Q: What chemical problem does this site pose for a binder?

A: The target, a YbaK/aminoacyl-tRNA synthetase-associated domain-containing protein from Limosilactobacillus, mixes aromatic and aliphatic side chains with charges and exposed backbone. A binder has to cover the greasy parts without stranding the polar ones. Nothing here is measured: structures and outcomes alike are computer predictions.

Q: The binder is a nanobody, numbered sequentially along its chain, and these are the sequences.

Target: MTLKFVPFNEHPEYAGKKMQDYLREHQLDSLIKIAKISPDQANGGQVAKAANIDPKKELNCLVLTGKGHGVVKYAAVLVPFQKKINTGSVLKHAMEVHRESFADLKWVTKVTDMEYGSIGPVGLPEDWKLLIDSGIKDLDEVIFGSGRVDSKMLAPVSVFDKVPNVQFVDGLAK

Starting nanobody: QVQLVETGGGLVQPGGSLRLSCTASGFTVGDYMMTWYRQAPGKQRELVAVIFSGVDQANYTDSVRGRFTISRDNTKNMVYLQMNSLKPEDTAVYYCNVIGRKSWGQGTQVTVSS

Each candidate is compared with the parent sequence, the best so far. What does Asp31→Glu in the binder's CDR1 do?

A: Predicted binding is essentially unchanged. Either acid only grazes the target's Asn43, Gly44 and Gln46, so the extra length finds no use. Asp31 stays.

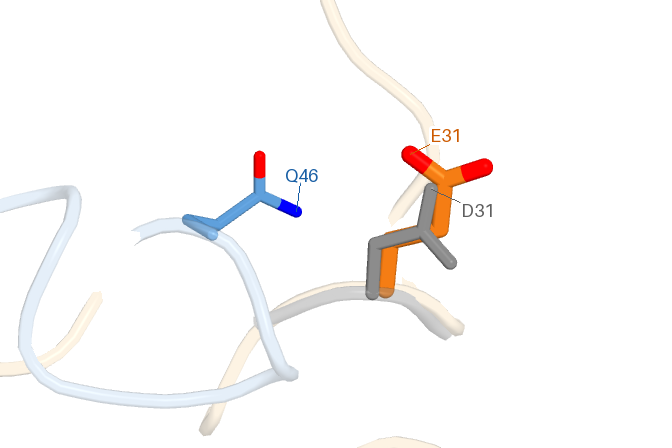
Asp31→Glu near the target's Gln46, with the old side chain gray, the new one orange and target residues blue. In every panel, a dashed line is a polar contact in that particular model; only those that persist from model to model count as bonds in the text.

Q: And Ser53→Asn, in CDR2?

A: Predicted affinity is about the same. Both small polar residues hydrogen-bond to the backbone of the target's Gly44, and the parent sequence keeps serine.

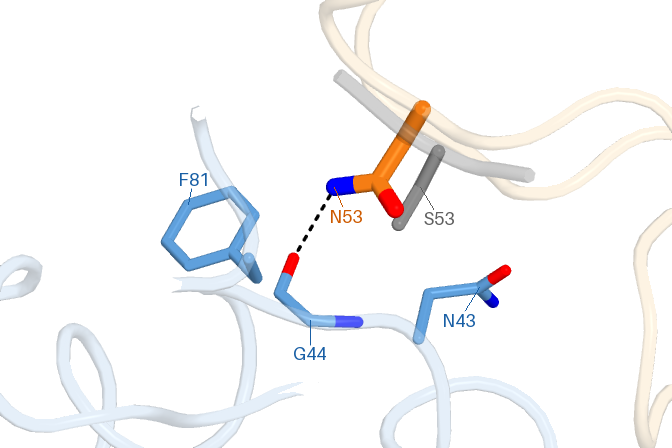
Ser53→Asn beside the target's Asn43, Gly44 and Phe81.

Q: What about Tyr32→Arg, in CDR1?

A: The modelled interface improves, and Arg32 is carried forward. Tyrosine rests against the target's Asp40 and Gln46, whereas arginine merely brushes these and Asn43. Contacts don't explain the gain, though a positive charge near Asp40 may help.

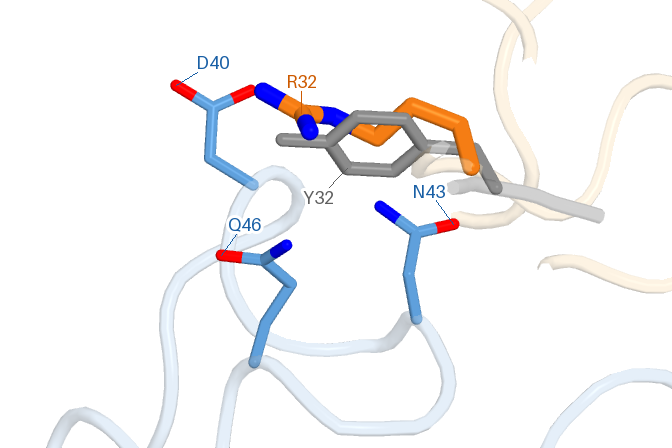
Tyr32→Arg with the target's Asp40, Asn43 and Gln46.

Q: How does Gly54→Ile in CDR2 fare?

A: The modelled interface deteriorates sharply, and glycine stays. It has no stable target contact, and with isoleucine the nanobody cannot be placed reliably. Crowding or loop strain is possible, but there are no trustworthy contacts to check.

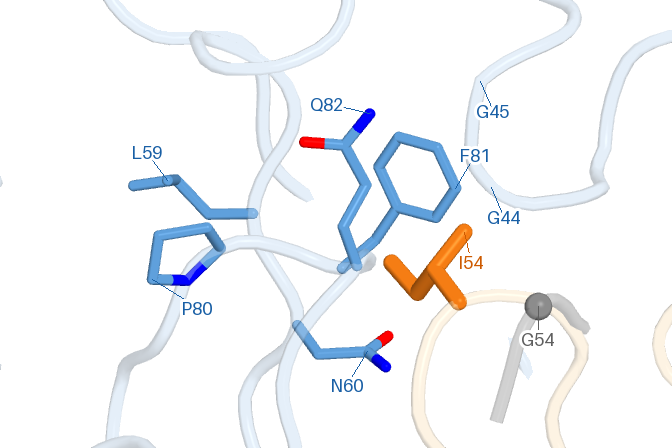
Gly54→Ile overlaid on the parent's pose, near the target's Gly44, Asn60 and Phe81.

Q: Suppose Arg32→Tyr comes with Met33→Asp?

A: Predicted affinity is much lower, so neither is kept. Tyr32 again lies against the target's Asp40 and Gln46. Asp33 touches the target's Asn43 but lacks Met33's backbone hydrogen bond to it and its packing on Gly117. Burying an acid may be costly, although the loss of arginine is mixed in.

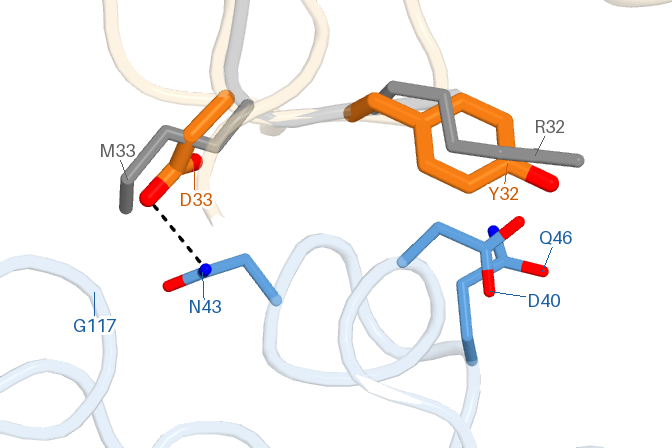
Arg32→Tyr and Met33→Asp with the target's Asp40, Asn43, Gln46 and Gly117.

Q: And Asp31→Asn with Arg32→Tyr?

A: Predicted binding is reduced, and the parent sequence stands. Position 31 remains peripheral, while Tyr32 packs against the target's Asp40 and Asn43. This fits the earlier preference for arginine, though Asn31 may contribute.

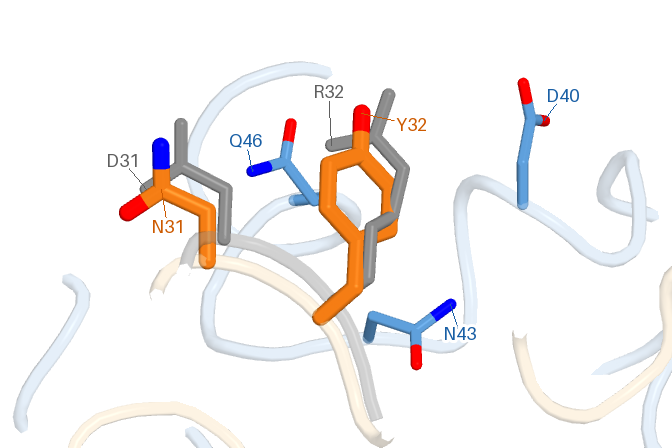
Arg32→Tyr and Asp31→Asn near the target's Asp40, Asn43 and Gln46.

Q: What follows from Asn59→Ile in CDR2 plus Gly100→Ala in CDR3?

A: The modelled interface deteriorates, and both are dropped. Asn59 hydrogen-bonds to the target's Tyr116 and Ala103 backbone. Isoleucine keeps the packing on the target's Phe102 and Leu105 and adds Leu62 and Tyr116, but cannot form those bonds. Ala100 settles against the target's Pro39 and Val149, which glycine only skims. The lost bonds are a plausible cause, but neither substitution is isolated.

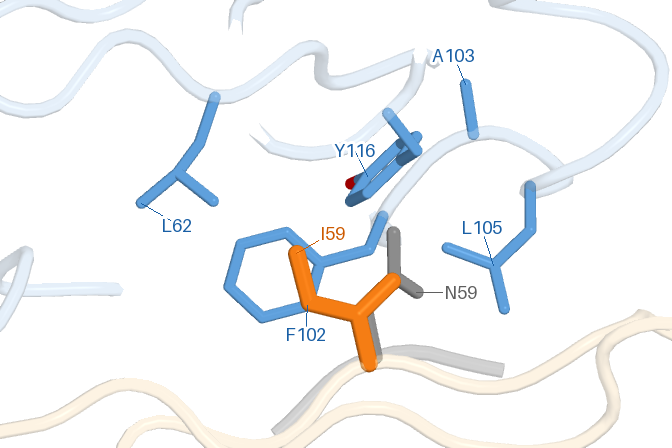
Asn59→Ile among the target's Leu62, Phe102, Ala103, Leu105 and Tyr116.

Q: What of Met33→Trp together with Phe52→Lys, in CDR2?

A: Predicted affinity is higher, and both enter the parent sequence. Trp33 gives up the backbone bond to the target's Asn43 but spreads across Asn43, Asn60, Leu62, Tyr116 and Gly117. Lys52 trades phenylalanine's contact with Leu62 for hydrogen bonds to the target's Asn60 and the backbone of Phe81 and Lys83. The indole seems to take over covering Leu62 while the amine serves polar groups, so the credit belongs to the pair.

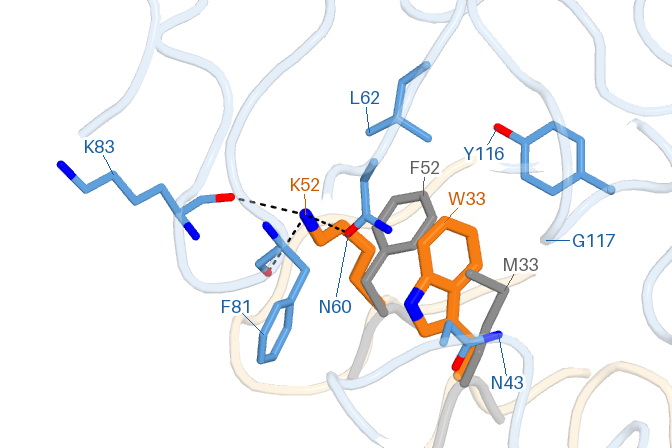
Met33→Trp and Phe52→Lys with the target's Asn43, Asn60, Leu62, Phe81, Lys83 and Tyr116.

Q: How about Arg32→Pro?

A: Predicted binding is reduced, so arginine remains. In this parent it hydrogen-bonds to the backbone of the target's Asp40 and leans on Gln46; proline packs on Asn43 instead. The binder's Trp33 and Lys52 shift their contacts from the target's Asn60 toward Phe81, and its Asn59 loses the bond to Tyr116, suggesting a disturbance beyond CDR1.

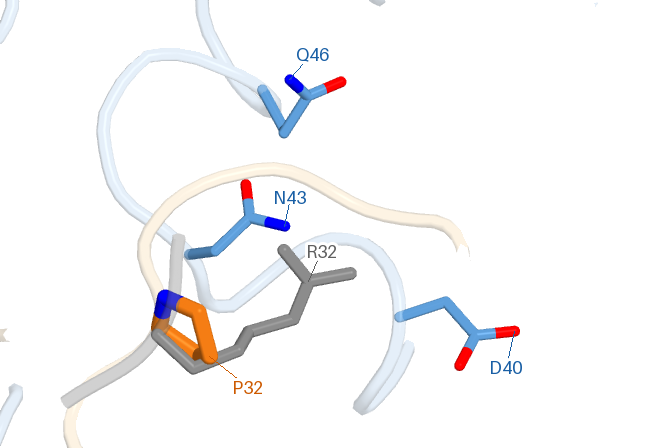
Arg32→Pro beside the target's Asp40, Asn43 and Gln46.

Q: And Asp56→Gly, in CDR2?

A: Predicted affinity is lower, and Asp56 stays. Its faint contact with the target's Lys84 disappears, as does the bond from the binder's Lys52 to the target's Phe81 backbone. Aspartate may support the loop's shape or complement the nearby lysine.

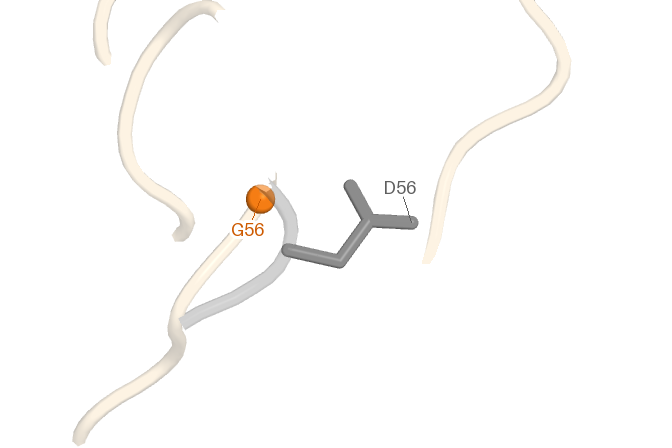
Asp56→Gly, with no target residue close enough to draw.

Q: What does Asp31→Asn do alongside Gly100→Ile?

A: The modelled interface deteriorates greatly, and neither survives. Asn31 remains marginal, while Ile100 goes well beyond glycine's light touch, pressing on the target's Ile37, Pro39, Ala42, Val149 and Asp150. The binder's Trp33 loses contact with the target's Asn60, and Lys52 its hydrogen bond there. Bulk at 100 may lever the binder out of place, though its effect is not isolated.

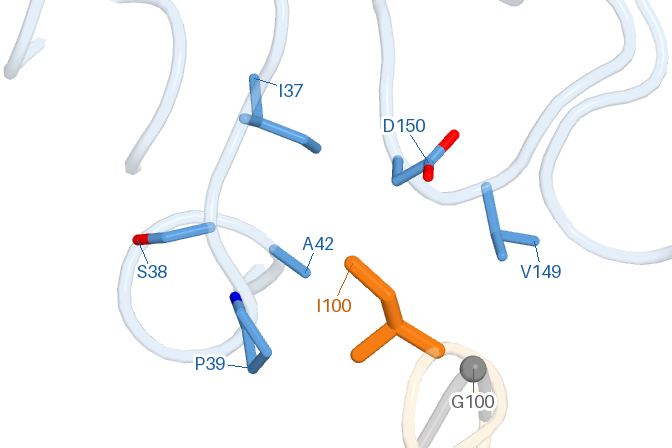
Gly100→Ile among the target's Ile37, Pro39, Ala42, Val149 and Asp150.

Q: And Asp31→His with Gln57→Thr, in CDR2?

A: Predicted binding is greatly reduced, leaving the parent sequence in place. No dependable pose emerges, so any explanation is tentative. Asp31 has little contact to lose, but Gln57 lies along the target's Lys84, Ile85 and Phe102 and hydrogen-bonds to the Ile85 backbone, which threonine may be too short to reach.

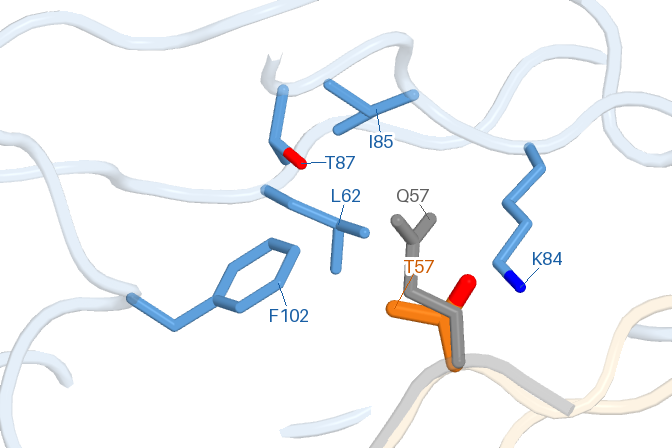
Gln57→Thr overlaid on the parent's pose, near the target's Lys84, Ile85 and Phe102.

Q: What happens with Ser53→Met?

A: Predicted affinity is far lower, and serine is retained. It now only brushes the target's Asn43, Gly44 and Phe81. Methionine packs against the latter two, while the binder's Trp33 loses the target's Gly117. Given that asparagine is tolerated in the starting sequence, this spot may suit smaller, polar residues.

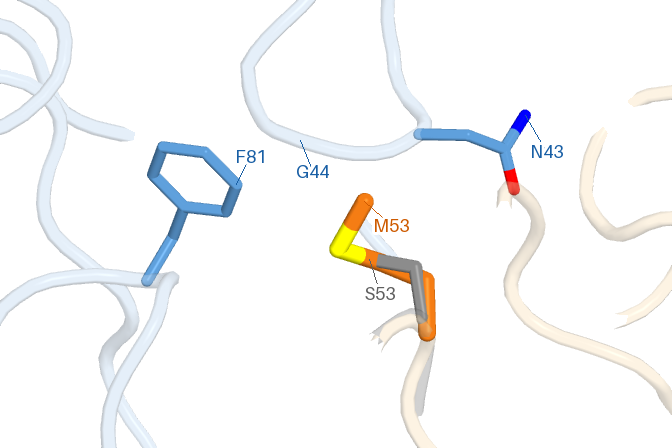
Ser53→Met with the target's Asn43, Gly44 and Phe81.

Q: What does Gly54→Ile do in the current parent sequence?

A: The modelled interface improves, and Ile54 is kept. Where glycine has no steady partner, isoleucine meets the target's Phe81, a natural hydrophobic match. The binder's Lys52 loses its bond to that residue's backbone but packs against the target's Asn60. Only Trp33 and Lys52 distinguish this candidate from the earlier Ile54 one, so that pair apparently lets isoleucine fit.

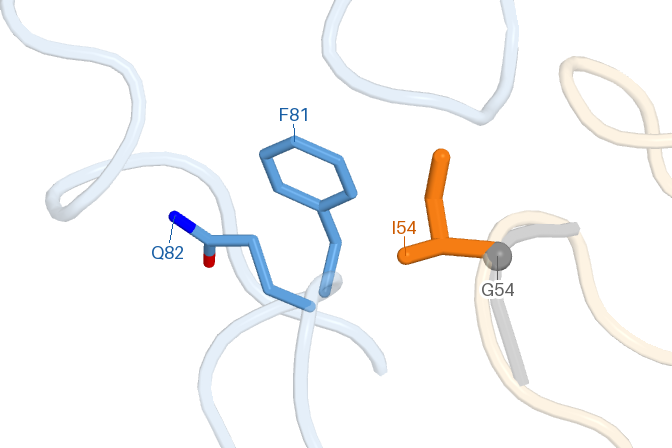
Gly54→Ile beside the target's Phe81 and Gln82.

Q: And Val55→Gln, next door?

A: The modelled interface deteriorates, so valine stays. It nestles against the target's Lys83 and Lys84. Glutamine exchanges the Lys83 packing for a bond to its backbone, and the binder's Thr61 loses the target's Leu105. The new bond seemingly fails to repay the lost packing.

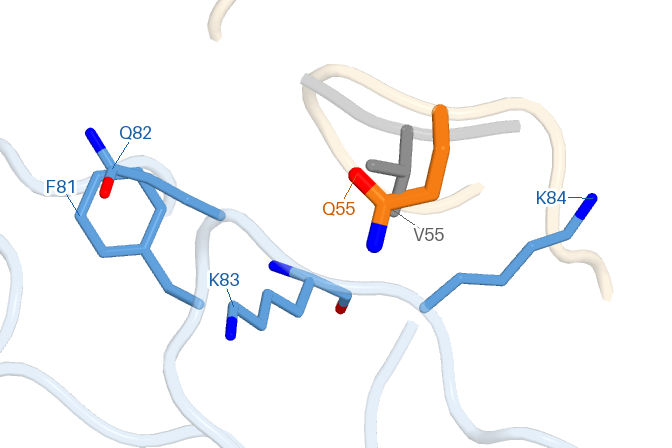
Val55→Gln near the target's Phe81, Gln82, Lys83 and Lys84.

Q: What about Asp56→Ile?

A: Predicted binding is reduced, and aspartate is kept. Its slight contact with the target's Lys84 becomes a backbone hydrogen bond, and the binder's Lys52 and Ser53 gain bonds too. However, its Thr61 loses the target's Leu105, and its Ile99 moves from the target's Gly117 to Asn43. As with glycine, losing the charge or altering the loop may be responsible.

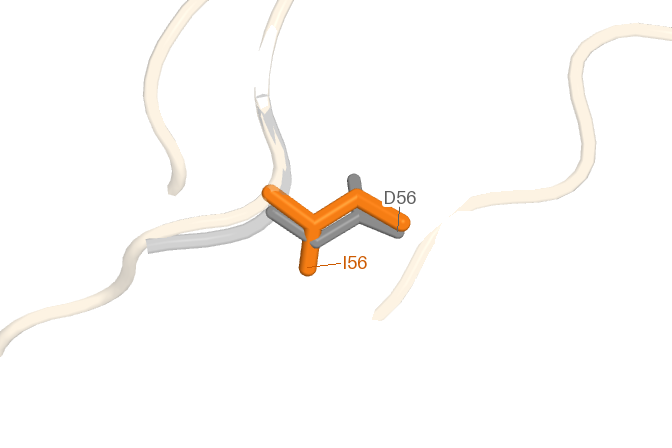
Asp56→Ile, with no target residue near enough to show.

Q: Which design comes out best overall?

A: The one carrying Tyr32→Arg, Met33→Trp, Phe52→Lys and Gly54→Ile. Its predicted affinity is far higher than the starting nanobody's, and its interface is modelled with confidence.

Final nanobody: QVQLVETGGGLVQPGGSLRLSCTASGFTVGDRWMTWYRQAPGKQRELVAVIKSIVDQANYTDSVRGRFTISRDNTKNMVYLQMNSLKPEDTAVYYCNVIGRKSWGQGTQVTVSS

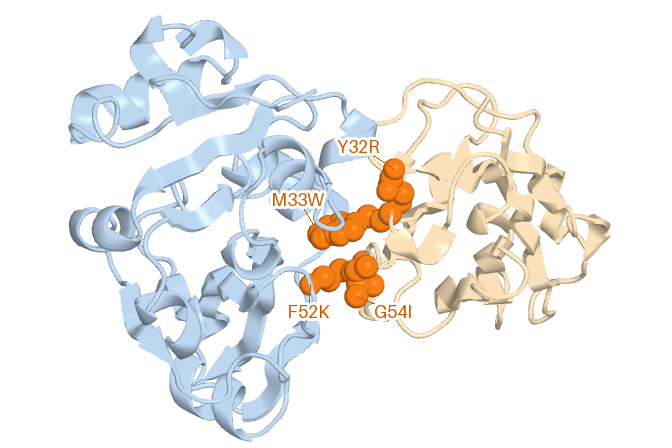
The whole final complex, with the target pale blue, the binder pale orange and side chains that differ from the start as orange spheres.

Q: So what does this target want from a binder?

A: The predictions favor a broad aromatic at binder position 33, over the target's Leu62 and Tyr116, paired with lysine at 52 to bond to Asn60 and the Lys83 backbone. With that pair present, they favor isoleucine at 54 against the target's Phe81. They also prefer arginine at 32, a small polar residue at 53, valine at 55 and aspartate at 56.

Gln57 and Asn59 appear worth keeping for their hydrogen bonds. The binder's Leu47, Val50 and Ile99 supply hydrophobic cover around the target's Tyr116, and its Glu46 forms a salt bridge with the target's Lys106, though none of these is varied.

The predictions disfavor proline at 32, methionine at 53 and, less certainly, an acid at 33 or bulk at 100. Extra contacts are best avoided when they come at the cost of those already holding the interface together.